Nanobody variants against an Arthrobacter Hpt domain-containing protein

The target was an Hpt domain-containing protein from Arthrobacter: MMTTAEHAPDLLHREQLLDLADQLGPASCREFVGNYVAMWEGRFDRLRTAVIAADDAAAMDVVLSIKIASEMAGAQRLAALARCAQERLKQVGAADLASMLGVIAVCGQETMPCLLASLD

The starting nanobody, numbered sequentially along its chain, was: QVQLVESGGGVVQPGRSLRLSCAASGFTFILYGMGWYRQAPGKQRELVAYISVFGSETRYADSVKGRFTISRDNSKNTMYLQMNSLKPEDTAVYYCARVNYGPDDVDYWGQGTQVTVSS

The predicted pose of the binder on its target:
Amino acid sequence: MMTTAEHAPDLLHREQLLDLADQLGPASCREFVGNYVAMWEGRFDRLRTAVIAADDAAAMDVVLSIKIASEMAGAQRLAALARCAQERLKQVGAADLASMLGVIAVCGQETMPCLLASLD
Amino acid sequence: QVQLVESGGGVVQPGRSLRLSCAASGFTFILYGMGWYRQAPGKQRELVAYISVFGSETRYADSVKGRFTISRDNSKNTMYLQMNSLKPEDTAVYYCARVNYGPDDVDYWGQGTQVTVSS
Repeated sequence: MMTTAEHAPDLLHREQLLDLADQLGPASCREFVGNYVAMWEGRFDRLRTAVIAADDAAAMDVVLSIKIASEMAGAQRLAALARCAQERLKQVGAADLASMLGVIAVCGQETMPCLLASLD
Repeated sequence: QVQLVESGGGVVQPGRSLRLSCAASGFTFILYGMGWYRQAPGKQRELVAYISVFGSETRYADSVKGRFTISRDNSKNTMYLQMNSLKPEDTAVYYCARVNYGPDDVDYWGQGTQVTVSS
């Protein structure tokens, strides 16, 4: 099971953030990252709720949302966890993600301040 | 084993402040919303304040808005209630609680800590 944090990727992919800022401009990049950070608790709560309810469709919807938004924002460790969650959903189902909720929560809570700090 | 241990209660004069703490153990703290509830003599237990899993949503009883602040430190598995401008009507036993889906869905209670506000 890829639940071990051994050899986990860095929290952020900083080159991705620089590329985003180059494409969008600094103000739009700051707004995108700010919205990503602001939406995190809601996304996590949707995941927790879907897992508790064993709701495969709701869990897949939010896992894909986390994966895609995290990839765009340069949140590479969280994106990797979301990819792992997606695979476990395909193989077993939403209830199987219960063991990942803690690692996902901690990763997101570490990631968001780092993203905000990177905008300075 | 879920444990919620309150501390910081005491006897104070009106207008003073107290800070309550709730130390949580036996569960993954960051996965749960938390709340402070209180019960005055002869009254039903009531919500004082609620805080969501990461703290982005808080709710307060009307009687404490502007005076009380709920917070949490997920790295220390601890929730807090800062109580400013205390009034005699704040006298109660204060309980820490773990919340499942919202402040109406409490699944574990602490033992309580007494707060007494009197001249």

All structures and outcomes here were computed predictions, plausible but untested by experiment.

The first candidate carried Leu31→Ile in the nanobody's CDR1, where leucine lay against target Phe44 and Leu101 and made a backbone hydrogen bond to Arg48. It came out far ahead in the prediction and became the current lead. Isoleucine kept the same contacts, so they did not explain the gain, though its branching may have fitted this hydrophobic patch better.

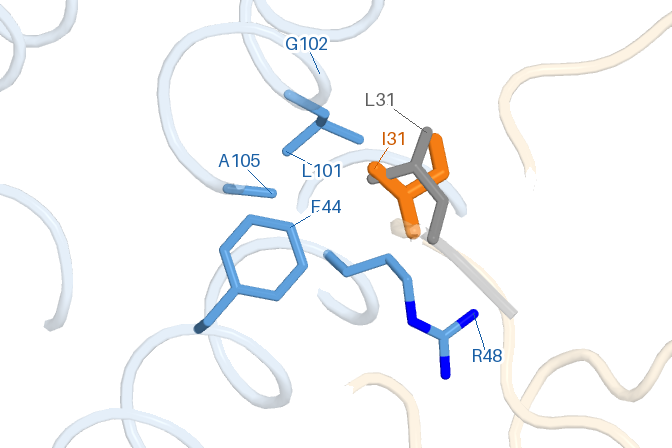
Leu31→Ile is shown beside target Phe44, Arg48 and Leu101, with the old side chain gray, the new one orange and target residues blue. The close-ups each come from a single predicted structure, whose polar contacts are dashed; the text counts only contacts that most of the models share.

Next came Phe54→Ile in CDR2. The phenylalanine nestled among target Trp40, Glu41, Phe44, Ala105 and Gln109, with its backbone hydrogen-bonded to Glu41. This candidate fell far behind the current lead and could not be placed reliably on the target. A smaller, branched side chain probably could not cover the surface that the flat ring had.

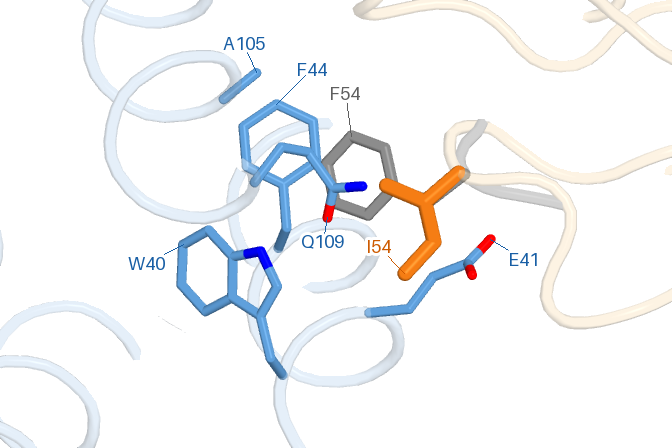
Phe54→Ile is overlaid on the earlier pose, near target Trp40, Glu41 and Phe44.

Tyr32→Asp and Phe54→Val were tried together. The CDR1 tyrosine only grazed target Arg48, while the phenylalanine occupied the patch around Trp40. The prediction put the pair far behind, with no dependable arrangement of the complex. Losing the ring may have been enough, so the aspartate's own effect remained unknown.

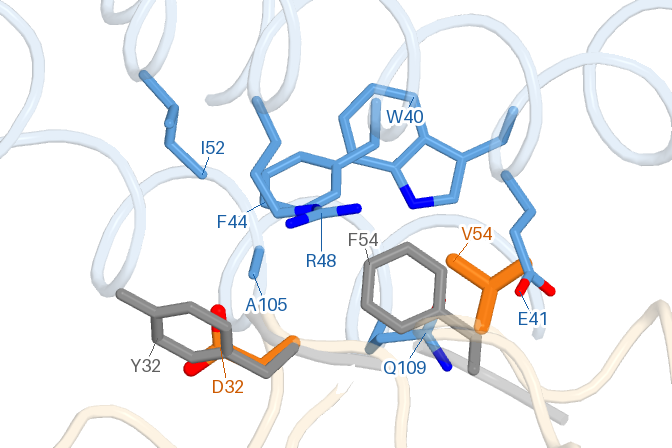
Tyr32→Asp and Phe54→Val are overlaid on the earlier pose, near target Trp40, Phe44 and Arg48.

In CDR3, Tyr101→Asp replaced a ring that rested on target Thr49 and Ile52. It finished about level with the current lead and was not kept. Aspartate merely brushed Thr49, suggesting that the tyrosine's packing had added little.

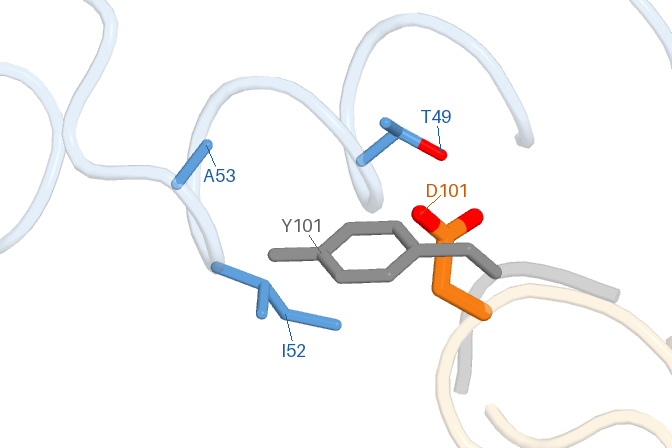
Tyr101→Asp appears with target Thr49 and Ile52.

Next door, Asn100→Glu changed a residue whose backbone hydrogen-bonded to target Arg48. The prediction hardly moved, and the current lead stayed. Glutamate retained that bond, which needed no particular side chain, and added contact with target Ile52 to no evident benefit.

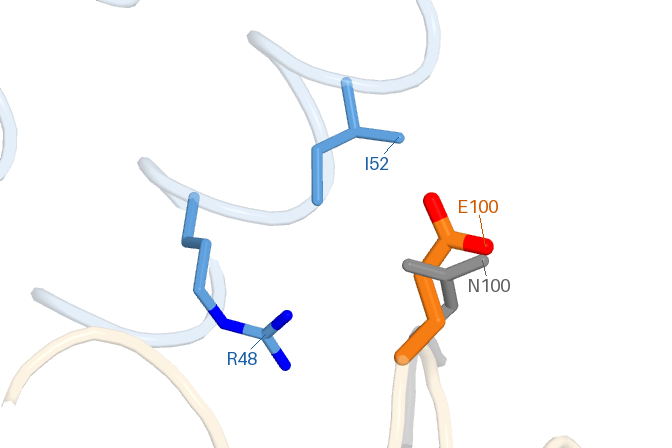
Asn100→Glu appears with target Arg48 and Ile52.

Ile31→Ser altered the CDR1 side chain lying against target Phe44 and Leu101. It came out far behind, and the model found no convincing placement. Small, polar serine presumably left that hydrophobic patch uncovered.

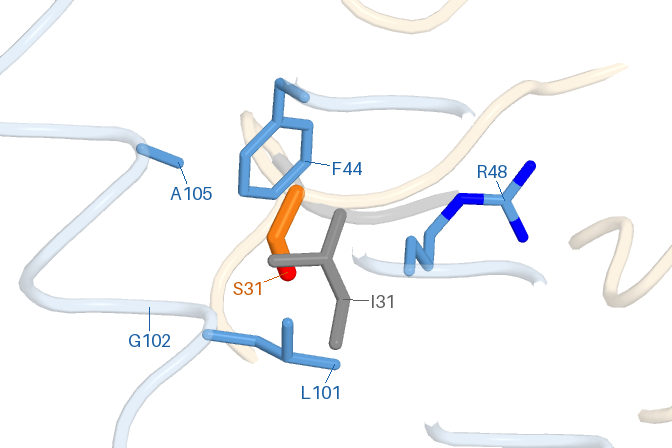
Ile31→Ser is shown near target Phe44, Arg48 and Leu101.

The swap Ser52→His, in CDR2, replaced a serine that hydrogen-bonded to target Glu41. This candidate trailed by a wide margin, and its position on the target was uncertain. The bulkier ring may not have fitted where a small hydroxyl had met the carboxylate.

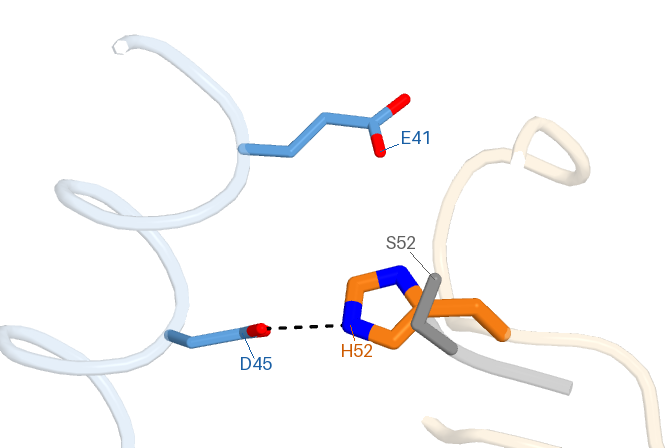
Ser52→His is shown near target Glu41 and Asp45.

Another candidate combined Ile31→Glu with Phe54→Ile, changing two residues that both touched target Phe44. It landed far behind in the prediction, without a trustworthy complex. The swap at 54 had already been costly alone. A charge beside target Leu101 was plausibly unfavorable too, but its effect was not isolated.

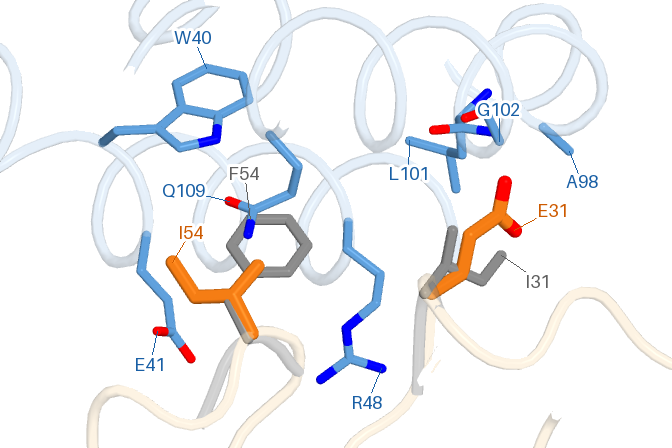
Ile31→Glu and Phe54→Ile are overlaid on the earlier pose, near target Trp40, Glu41 and Leu101.

Glu57→Thr was then paired with Tyr101→Asn. The CDR2 glutamate had no lasting contact, while the tyrosine lay on target Thr49 and Ile52. The pair came out ahead, and both swaps joined Ile31 in the current lead. Threonine skimmed target Glu41, asparagine lightly touched target Arg48, Thr49 and Ile52, and the nanobody's Val53 lost its backbone bond to Glu41. These contacts did not explain the gain. Removing a negative charge near Glu41 may have helped, but neither swap could be credited alone.

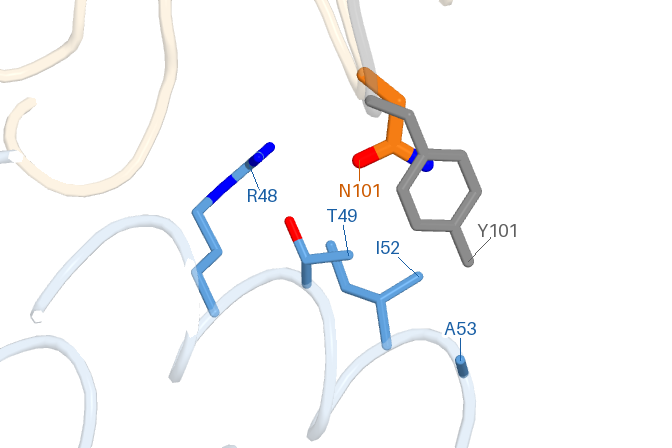
Tyr101→Asn appears with target Arg48, Thr49 and Ile52.

Gly55→Asp added a side chain where the CDR2 backbone hydrogen-bonded to target Glu41. The prediction placed it far behind the current lead. Aspartate scarcely reached Glu41, and the nanobody's Phe54 also lost its backbone bond there, although its Ile31 gained contact with target Arg48. The loop may have needed glycine's backbone freedom, with charge repulsion a possible extra cost.

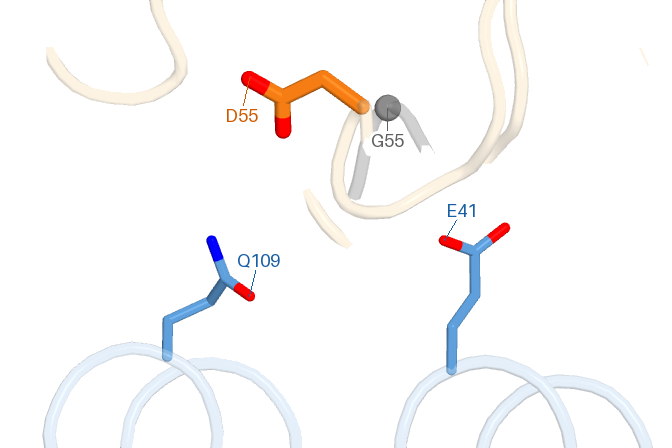
Gly55→Asp is shown beside target Glu41 and Gln109.

Phe54→Ile was also combined with Asn101→Gly, replacing the ring beside target Trp40 and Phe44 and an asparagine in faint contact around Thr49. This candidate ended far behind and had no reliable placement. The missing ring was the likelier cause, given how the same swap had fared alone.

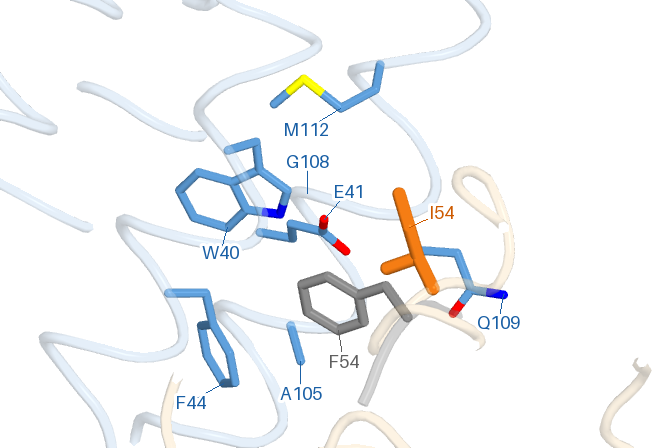
Phe54→Ile is shown among target Trp40, Glu41, Phe44 and Gln109.

Back in CDR1, Gly33→Pro changed a residue with no consistent target contact. It came out ahead in the prediction and was carried into the current lead. Proline rested against target Arg48, so it probably added useful packing, and its ring may also have steadied the backbone.

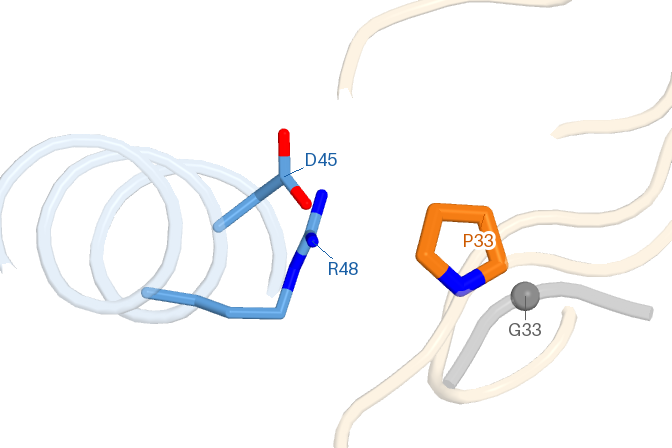
Gly33→Pro appears with target Asp45 and Arg48.

Thr57→Arg and Asn100→Val came together. The threonine had grazed target Glu41, and the asparagine's backbone had bonded to Arg48. The result was roughly a tie, and neither was kept. Arginine brushed target Glu41, Gly42 and Asp45, while valine preserved the backbone bond and leaned on target Ile52. The nanobody's Val53 also regained its bond to Glu41. Extra contacts apparently did not guarantee a gain.

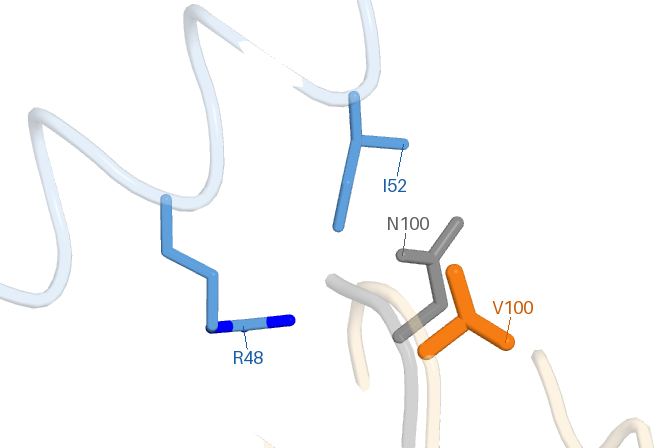
Asn100→Val is shown near target Arg48 and Ile52.

With Gly55→Asn, a neutral side chain entered the position whose backbone bonded to target Glu41. The candidate fell far behind. Asparagine made no stable contact. In the nanobody, Phe54 lost its bond to target Glu41 and Ile30 left target Ala105, though Ile31 gained packing against target Arg48. Since both asparagine and aspartate fared badly, loop geometry seemed a better explanation than charge.

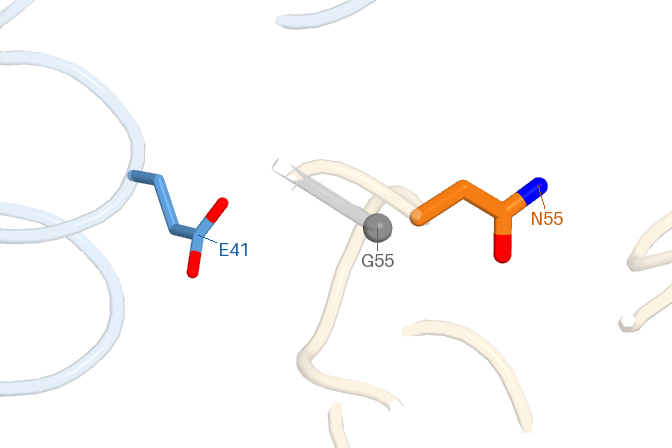
Gly55→Asn is shown beside target Glu41.

Phe54→Val with Asn101→Leu replaced the ring spanning target Trp40 and Ala105, and an asparagine that now just reached Thr49. The prediction left this pair far behind. Leucine met target Ile52, but valine lay against Glu41 alone. The nanobody's Val53 lost its packing with that glutamate, and its Gly55 lost a backbone bond to it. Valine was probably too short to stand in for the ring.

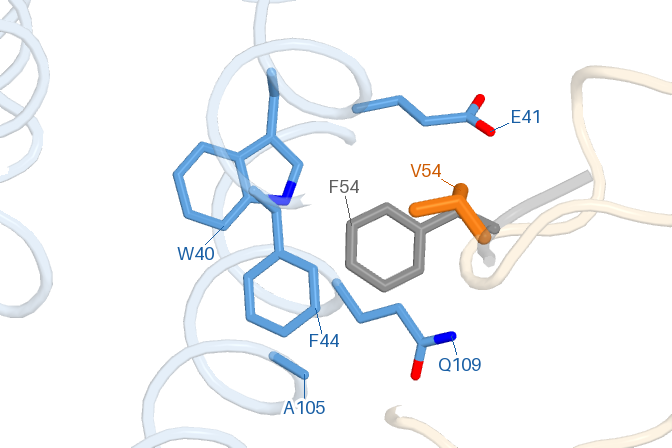
Phe54→Val appears among target Trp40, Glu41, Phe44 and Ala105.

Phe54→Gln put a polar side chain where the ring had touched target Trp40, Glu41, Phe44, Ala105 and Gln109. It came out far behind. Glutamine kept the packing and backbone bond with Glu41 and hydrogen-bonded to the backbone of Ala105, while the nanobody's Ile30 gained contact with target Val106 and Gln109. These additions apparently could not replace aromatic packing against Trp40 and Phe44.

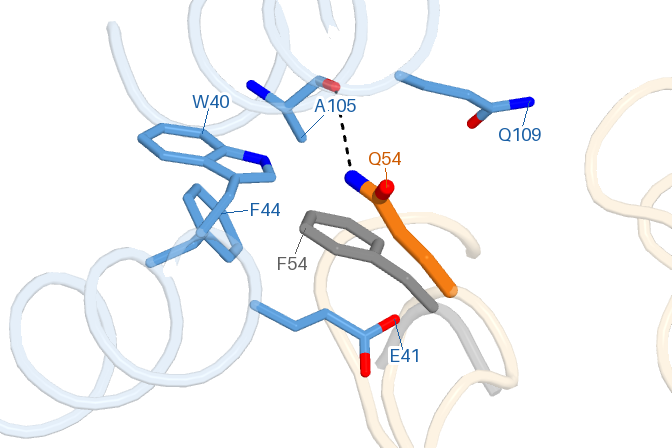
Phe54→Gln appears among target Trp40, Glu41, Phe44, Ala105 and Gln109.

The best design overall carried Leu31→Ile, Gly33→Pro, Glu57→Thr and Tyr101→Asn. It came out far ahead of the start, with a confidently predicted interface on the target's helices.

Its sequence was: QVQLVESGGGVVQPGRSLRLSCAASGFTFIIYPMGWYRQAPGKQRELVAYISVFGSTTRYADSVKGRFTISRDNSKNTMYLQMNSLKPEDTAVYYCARVNNGPDDVDYWGQGTQVTVSS

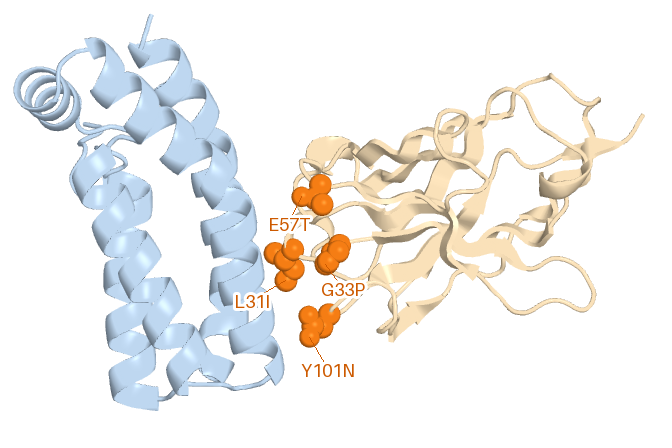
The whole complex is shown with the target pale blue, the nanobody pale orange and side chains that differ from the start as orange spheres.

Taken together, the predictions favored hydrophobic cover around target Phe44, supplied by the binder's Phe54 and Ile31, with its Ile30 resting on target Ala105. At 54 they preferred the aromatic ring to every aliphatic or polar replacement tried, and at 31 they preferred isoleucine to leucine or serine. Around target Glu41 they favored a compact CDR2 loop, hydrogen-bonding through Ser52, Ser56 and the backbone of residues 54 to 56. At target Arg48 they favored packing from the binder's Pro33, alongside backbone bonds from positions 31 and 100.

Binder positions 57, 100 and 101 were more tolerant, with Thr57 and Asn101 favored as a pair. The changes to avoid, according to the predictions, were losing the ring at 54, making 31 polar, putting a bulky residue at 52 and giving 55 a side chain.